Binder design against a bacterial DUF2283 domain-containing protein

The target is a bacterial DUF2283 domain-containing protein: MEFDKRWIVRDRYGNDIYLTYDEVSDTLTISFASGVPATGIELTDHILLRISKTERKAISIVLFEYSVLAQKTEIGIRSFPIAAGLSRLAREMQEIVFEILLQKPVCDFLHLSAYTLSLVETIPIISLQHIRVAMSEV

The starting design is a 69-residue minibinder: NVMDKNEAKALFRYYLRMIAKLDGSEEALRTLFRRLRGATSWLEAYEVAQRVFYEQVEELEREAEAERQ

Folding the sequences together gives this model.
């Protein structure tokens, strides 16, 4: 009760995933591990992925302005290009980030796909998943 | 010299993002959210976030110094 809204979601493998929503900052944090040093990767201005380079694992996802991101629009679920965020990373780090995005637990919350701009150009995009169940009480 | 609401919100969001990017963000964000419960304006929220950020930086500097020894 010390902070805004908190709850635990148990994934289908029995792992506890901790969610914390702070109403003042409109920030949702999805935590997969605690007490582990992590590097923050800004996928977008609103979506931060925190990872352990040593363990090659996701530590947490931080979603800024969550109420805006989670709003359903008349055209459906929002998706967000991440090419700009990834381009700031060295190639080795980009590979680690893609590996993590394609694996559990991250893929249960962020769906990675590709958007075709032209015959020769595609860009990586992500969309929010599964968070709707966790936020049914909002 | 009084900061307007929109400027305070922008500075708050800036420090929030800085806190979230650095090592120790898990504990720093927890501290931030706890202290934000007492904030009554965006100016206060910004000041809280700025203070939490500098506390986080100081902790990281202490950890780096200890590692060298």
């Amino acid at each position: 009760m010390e902070f805004d809204k908190r709850w635990i979601v148990r994934d289908r493998y029995g792992n506890d995933i901790y969610l914390t929503y702070d109403e003042v900052s409109d920030t949702l944090t999805i935590s997969f591990a605690s007490g582990v040093p992590a590097t923050g990767i800004e996928l977008t201005d609103h979506i931060l992925l925190r990872i352990s380079k040593t363990e090659r694992k996701a530590i947490s996802i931080v979603l800024f302005e969550y109420s805006v991101l989670a709003q359903k629009t008349e055209i459906g679920i929002r998706s967000f290009p991440i090419a700009a965020g990834l381009s700031r990373l060295a190639r080795e780090m980009q590979e680690i980030v893609f590996e993590i995005l394609l694996q559990k637990p991250v893929c249960d919350f962020l769906h990675l796909s590709a958007y075709t701009l032209s015959l020769v150009e595609t860009i990586p995009i992500i969309s929010l998943q599964h968070i709707r169940v966790a936020m049914s009480e909002v | 010299n009084v900061m307007d609401k929109n400027e305070a919100k922008a500075l708050f969001r800036y420090y929030l993002r800085m806190i979230a990017k650095l090592d120790g963000s898990e504990e720093a964000l927890r501290t931030l959210f706890r202290r934000l419960r007492g904030a009554t304006s965006w100016l206060e929220a910004y000041e809280v976030a700025q203070r939490v950020f500098y506390e986080q930086v100081e902790e990281l500097e202490r950890e780096a110094e200890a590692e060298r020894q």

Every structure, gain, loss and neutral result described here is a computational estimate, not a measurement.

Step 1 changes binder Arg30 to Phe and Phe33 to Tyr, both in helix 2, and the predicted outcome is a loss of binding. Position 30 only grazes the target either way. The ring at 33 keeps target Asp22 but trades Thr27 for Thr20, perhaps to accommodate its hydroxyl, and binder Glu26 loses target Ser34 and Gly35. The starting design remains the incumbent, the best so far and the base for each step until it is beaten.

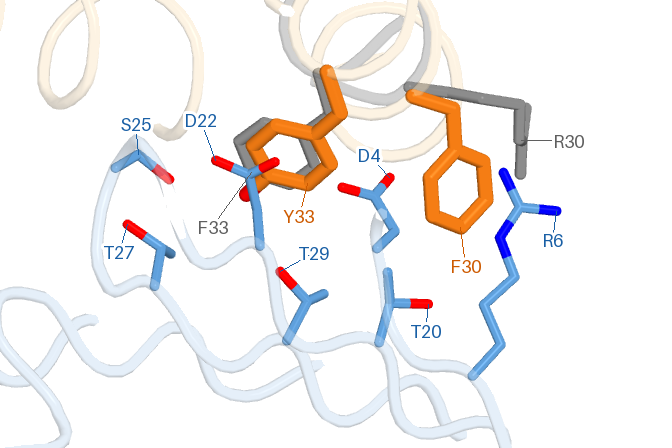
Phe33 to Tyr and Arg30 to Phe near target Arg6, Thr20, Asp22 and Thr27, with old side chains gray, new ones orange and target residues blue. Each close-up shows one of several predicted models, with close polar atoms joined by dashes; some don't hold up in repeat predictions, and the text doesn't count them.

Step 2 pairs Arg13 to Asn with Phe33 to Tyr, and computed affinity declines relative to the incumbent. Short, neutral Asn gives up helix 1's salt bridge to target Glu65. Tyr33 again leaves target Thr27 and binder Glu26 loses the same contacts, so the shared tyrosine may contribute.

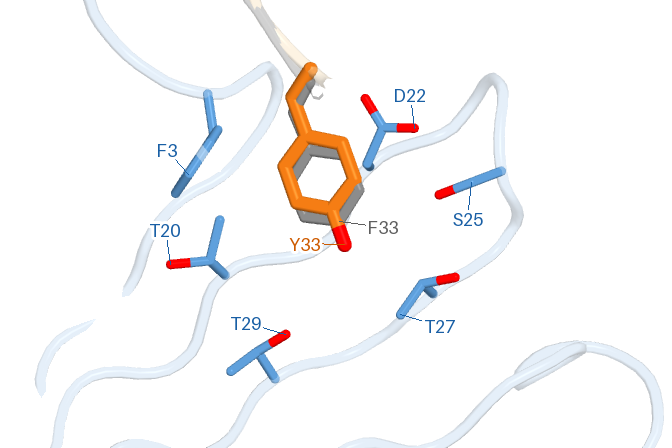
Phe33 to Tyr near target Thr20, Asp22 and Thr27.

Step 3 places Arg13 to Lys, Arg17 to Ile, Glu26 to Leu and Arg37 to Lys in the incumbent, shifting predicted binding very unfavorably. No reliable complex emerges. The Ile and Leu side chains cannot reproduce the hydrogen bonds to the target backbone at Asp45 and Gly35, a plausible cost, though no replacement is isolated.

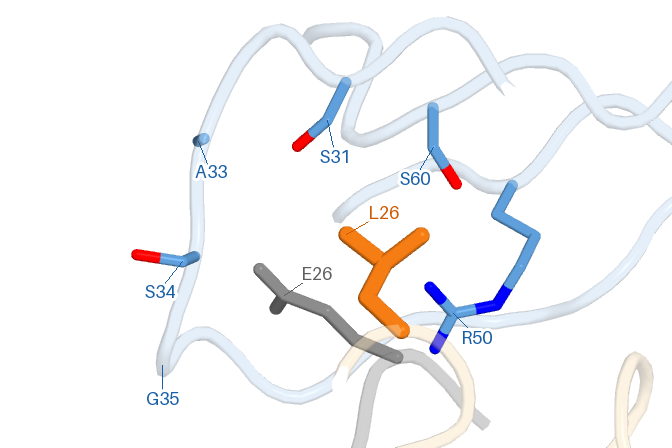
Glu26 to Leu near target Ser34, Gly35 and Arg50.

In step 4, the form with Ala20 to Met and Asp23 to Thr is predicted to grip far less tightly. Its placement is uncertain. Ala20, in helix 1, lies against target Phe64 while its backbone hydrogen-bonds to target Arg50, so Met may lack room. The binder's loop residue Asp23 has only glancing contacts to lose.

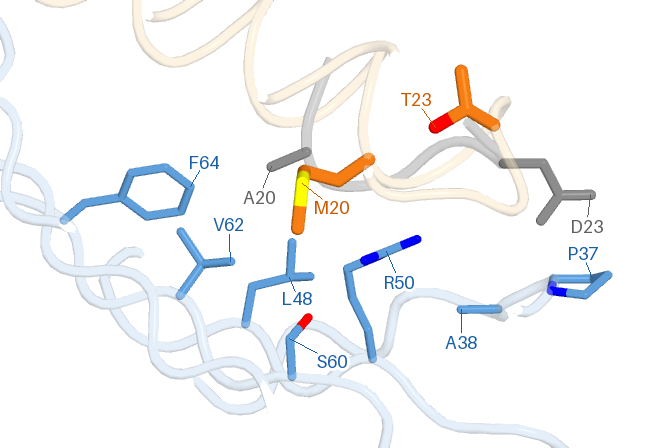
Ala20 to Met and Asp23 to Thr near target Ala38, Arg50 and Phe64.

The modelled outcome of step 5, Leu16 to Met and Lys21 to Arg, is a large loss of binding. In the incumbent's helix 1, Leu16 rests on target Phe64, and Lys21 meets target Leu48 and forms a salt bridge with Glu42. Both replacements are conservative, yet no dependable pose results, suggesting that shape matters at one or both sites.

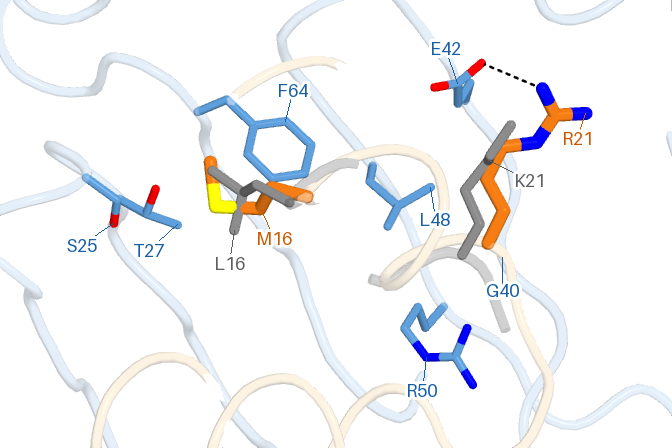
Lys21 to Arg and Leu16 to Met near target Glu42, Leu48 and Phe64.

Step 6 combines Leu16 to Tyr, Arg17 to Thr, Asp23 to Met and Arg34 to Trp, and affinity falls steeply in silico. The variant cannot be placed with confidence. Binder Leu16 and Arg17 both cover target Phe64, and a bulky ring beside a short, branched residue may spoil that fit.

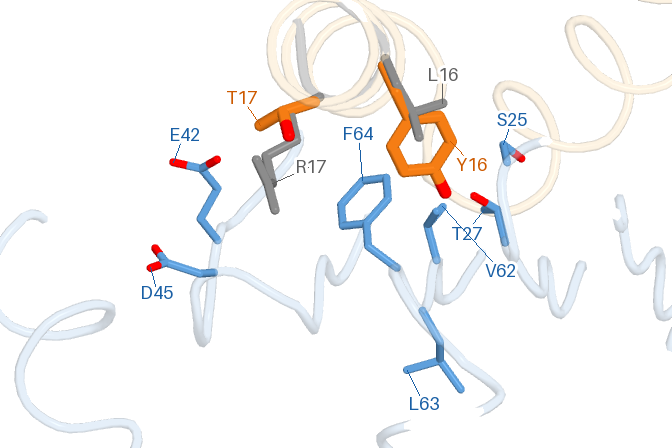
Leu16 to Tyr and Arg17 to Thr, overlaid on the earlier pose, near target Asp45 and Phe64.

Step 7 introduces Leu11 to Glu and Ser25 to Ala, which shift predicted binding favorably. Position 11 has no lasting target contact before or after. In helix 2, Ala25 rests against target Arg50 where Ser made a hydrogen bond, and binder Glu26 leaves target Ser34 and Gly35 for a salt bridge with that arginine. Removing the hydroxyl may free Arg50 for a charged partner. Both replacements carry forward.

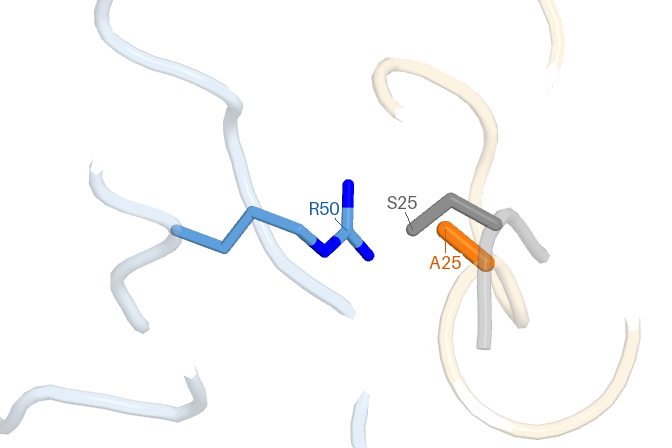
Binder Ser25 to Ala beside target Arg50.

In step 8, the binder with Arg13 to Lys, Ala20 to Val, Lys21 to Asn and Arg37 to Trp is expected to hold far less tightly. With no trustworthy pose, the cause is open. Val may crowd target Phe64, and Trp may not fit where Arg37 meets target Phe3.

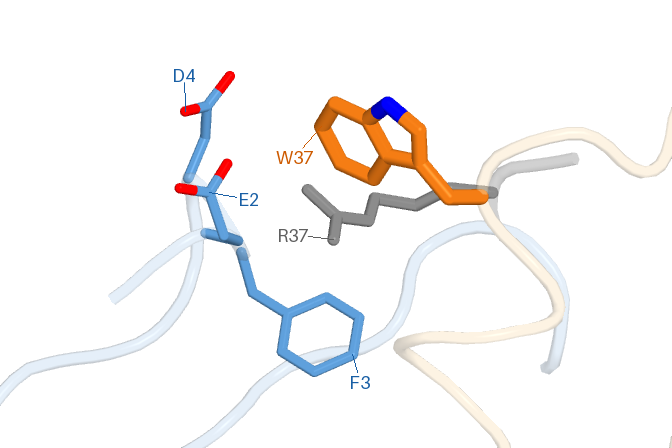
Arg37 to Trp, overlaid on the earlier pose, near target Glu2, Phe3 and Asp4.

The predicted result of step 9, Asp23 to Phe and Phe33 to Arg, is a large loss of binding. The bound arrangement is unresolved. Arg might seem a natural partner for target Asp22, but the flat ring may fit better against that residue and target Thr27. The loop replacement could also be responsible.

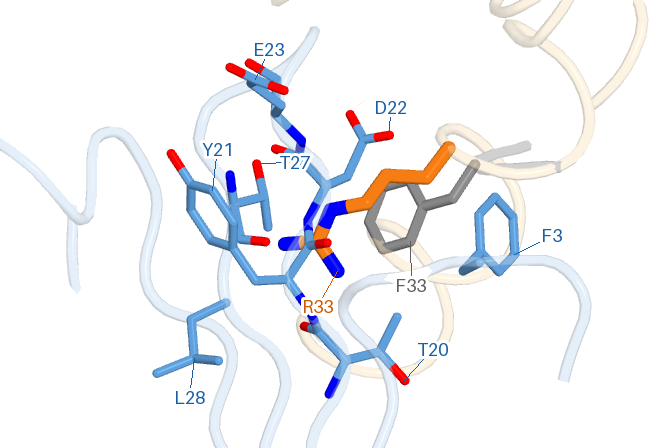
Phe33 to Arg, overlaid on the earlier pose, near target Asp22 and Thr27.

Step 10 changes Lys21 to Leu and Glu26 to Asp, and computed affinity is on par with the incumbent. Leu loses the salt bridge to target Glu42 but lies against it and target Leu48. The shorter Asp only brushes target Arg50 and Ser60, where Glu made a salt bridge and a hydrogen bond. Nonpolar contact may offset the polar losses. Neither replacement is adopted here.

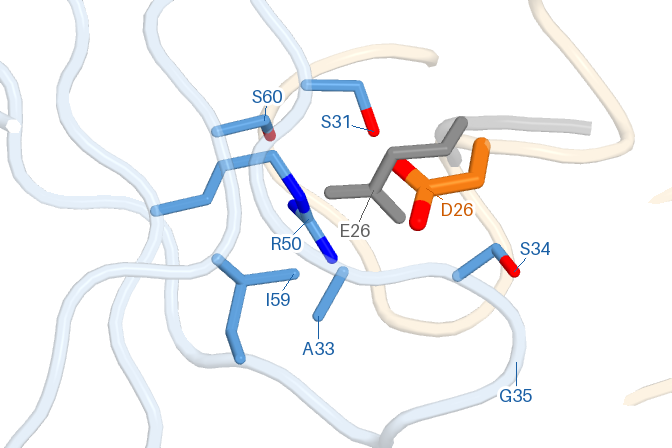
Glu26 to Asp near target Arg50, Ile59 and Ser60.

Step 11 puts Ala20 to Leu and Arg34 to Ile into the incumbent, moving modelled binding sharply downward. No convincing complex forms. Binder Arg34 has no persistent target contact, so crowding between Leu20 and target Phe64 is the likelier explanation.

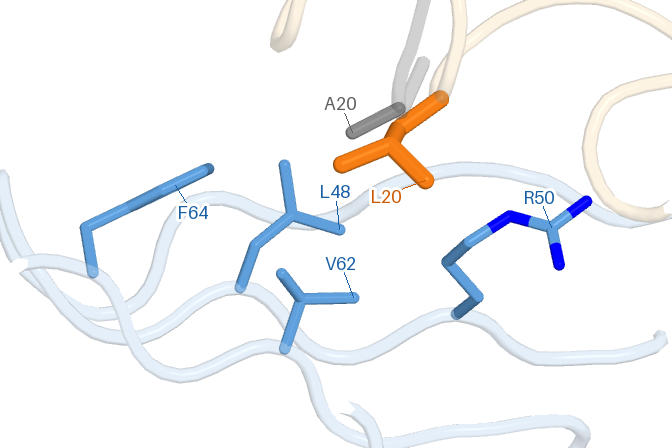
Ala20 to Leu near target Leu48, Val62 and Phe64.

In step 12, the form with Leu16 to Met and Ala20 to Asp has a far weaker predicted grip. Its pose is in doubt. Both original residues touch target Phe64, and burying a carboxylate against that nonpolar surface is probably costly.

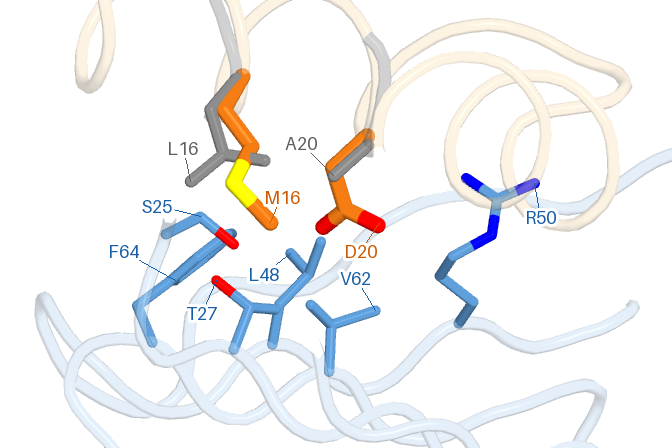
Ala20 to Asp and Leu16 to Met, overlaid on the earlier pose, near target Val62 and Phe64.

The computed outcome of step 13, Lys21 to Glu and Glu26 to Arg, is a large loss of binding. The reversals would turn the salt bridges with target Glu42 and Arg50 into pairs of like charges, which may explain why no reliable pose is found.

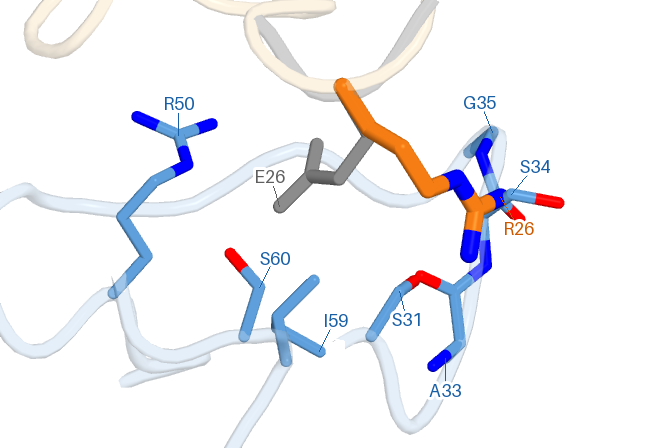
Glu26 to Arg, overlaid on the earlier pose, near target Arg50 and Ser60.

Step 14 changes Met18 to Gln and Asp23 to Glu, and affinity improves over the incumbent in silico. Position 18, in helix 1, makes no steady contact, and Glu23 only skims target Pro37, Ala38 and Arg50, so their own contacts do not explain the gain. The backbone of binder Lys21 gains hydrogen bonds to target Gly40 and Arg50, suggesting a local adjustment. Both replacements are kept.

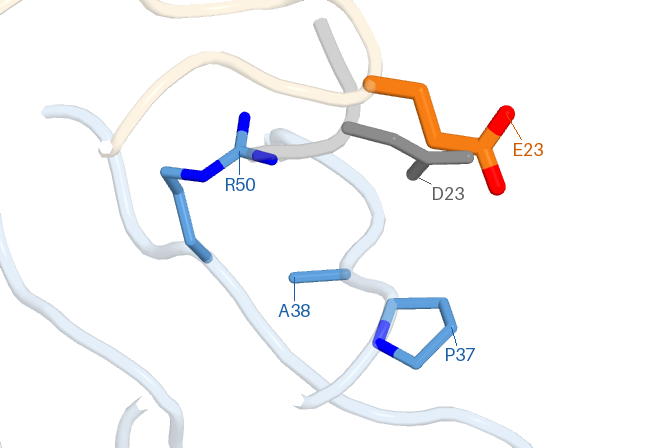
Asp23 to Glu near target Pro37, Ala38 and Arg50.

Step 15 adds Leu16 to Tyr and Ala25 to Glu, which shift predicted binding very unfavorably. The complex is poorly defined. Tyr may be too bulky for Leu's place by target Phe64, or Glu may not fit where Ala meets target Arg50, despite the complementary charge.

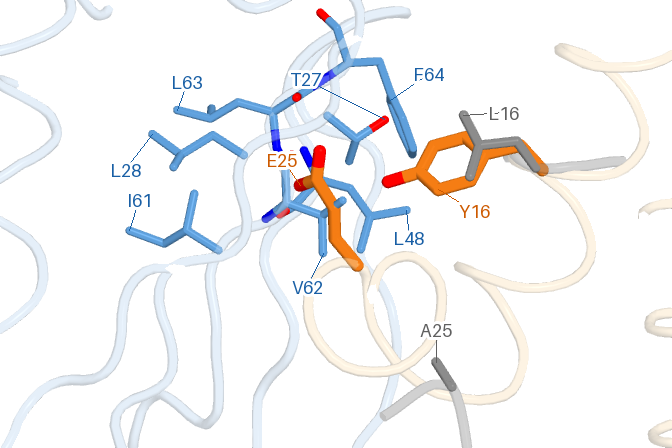
Leu16 to Tyr and Ala25 to Glu, overlaid on the earlier pose, near target Leu48, Val62 and Phe64.

In step 16, the form with Lys21 to Leu, Gly24 to Asn, Glu26 to Asp and Arg30 to Ala is predicted to grip more tightly. Leu21 lies on target Glu42 and Leu48, without the salt bridge and backbone hydrogen bonds of Lys. Asp26 now forms a salt bridge with target Arg50 and a hydrogen bond with target Ser60. Asn24 hardly reaches the target, and Ala30 has no steady contact.

Nearby, the backbone of binder Glu23 bonds to target Ala38 and Arg50, binder Ala20 and Leu22 release that arginine, and binder Leu16 gains target Ser25. Since the replacements at 21 and 26 are neutral together in step 10, the gain may depend on Asn24, Ala30 or the changes from step 14. All four replacements enter the incumbent.

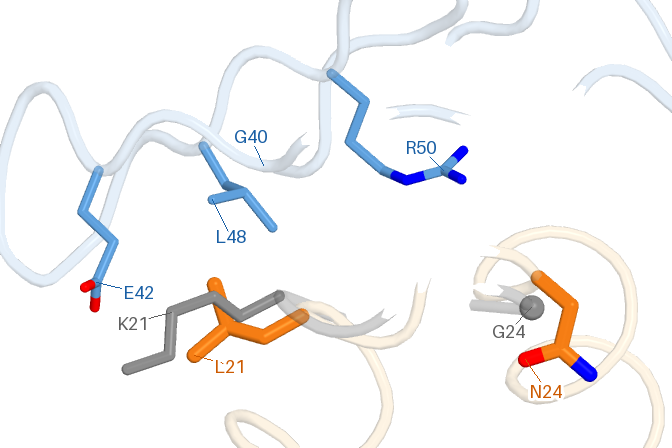
Lys21 to Leu and Gly24 to Asn near target Glu42, Leu48 and Arg50.

The predicted outcome of step 17, Leu29 to Phe and Phe33 to Leu, is a large loss of binding. In helix 2, Leu29 sits on target Val62 and Phe33 on target Asp22 and Thr27. The swap preserves hydrophobicity but yields no credible pose, which points to side-chain shape.

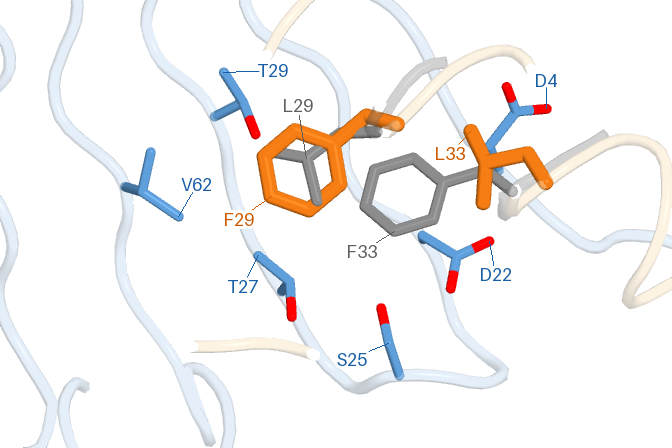
Phe33 to Leu and Leu29 to Phe near target Asp22, Thr27 and Val62.

Step 18 changes Leu16 to Lys and Arg17 to Ala, and computed affinity drops far below the incumbent's. The binding mode is uncertain. Lys would bring a charge to target Phe64, while Ala cannot keep Arg's salt bridge to target Glu42 or its hydrogen bond to the target's Asp45 backbone.

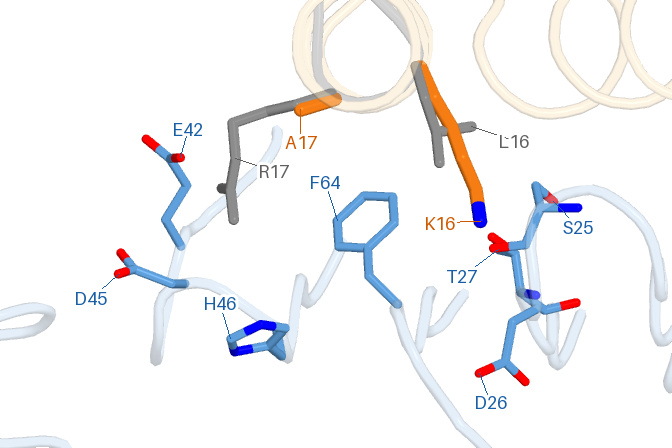
Arg17 to Ala and Leu16 to Lys, overlaid on the earlier pose, near target Glu42, Asp45 and Phe64.

Step 19 places Arg17 to Asn and Ala25 to Leu in the incumbent, greatly weakening modelled binding. No dependable structure results. Asn probably lacks the reach and charge to link target Glu42 and Asp45, and Leu may crowd target Arg50.

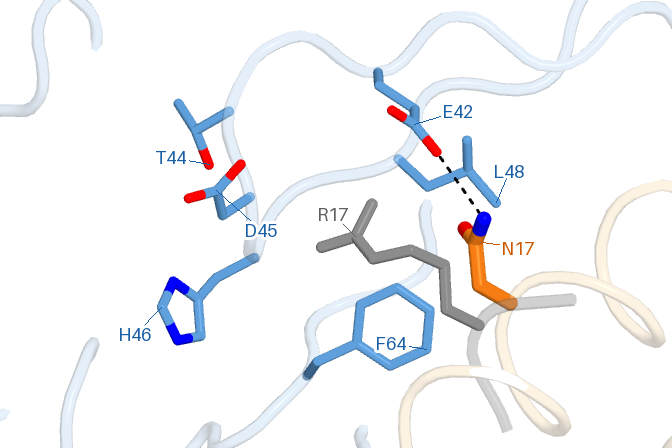
Arg17 to Asn near target Glu42, Asp45 and Phe64.

The best design is the incumbent from step 16, which has a confidently modelled interface and is predicted to bind far better than the start: NVMDKNEAKAEFRYYLRQIALLENADEALATLFRRLRGATSWLEAYEVAQRVFYEQVEELEREAEAERQ

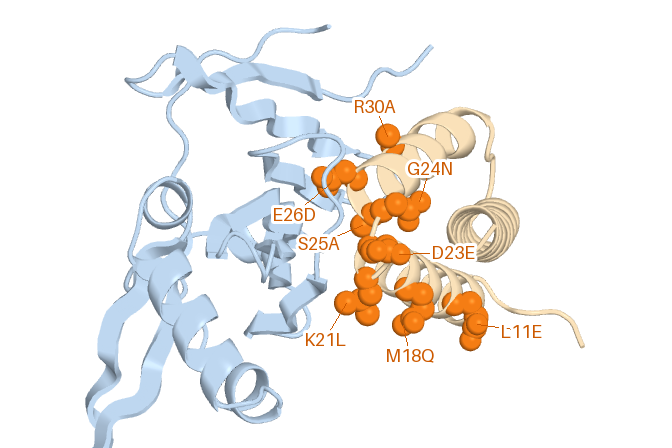
The final complex, with the target pale blue, the binder pale orange and side chains that differ from the start as orange spheres.

The predictions favor a closely fitted nonpolar face on the target's strands: binder Leu16 and a small Ala20 on target Phe64, Leu21 on target Leu48, Leu29 on target Val62, and Phe33 on target Asp22 and Thr27. Binder Phe12 and Leu36 cover target Ser25 and Val24, though neither is varied.

Around that face they favor complementary charges, with binder Arg13 at target Glu65, Arg17 at target Glu42 and the Asp45 backbone, and an acid at binder position 26 for target Arg50 and Ser60. Target Arg50 also appears to suit a small binder Ala25 and a hydrogen bond from the binder's loop backbone.

They disfavor variants that enlarge binder positions 20 or 25, replace Leu16, Arg17 or Phe33, or place like charges opposite target Glu42 and Arg50. Because every step combines replacements, these preferences for individual positions remain inferences.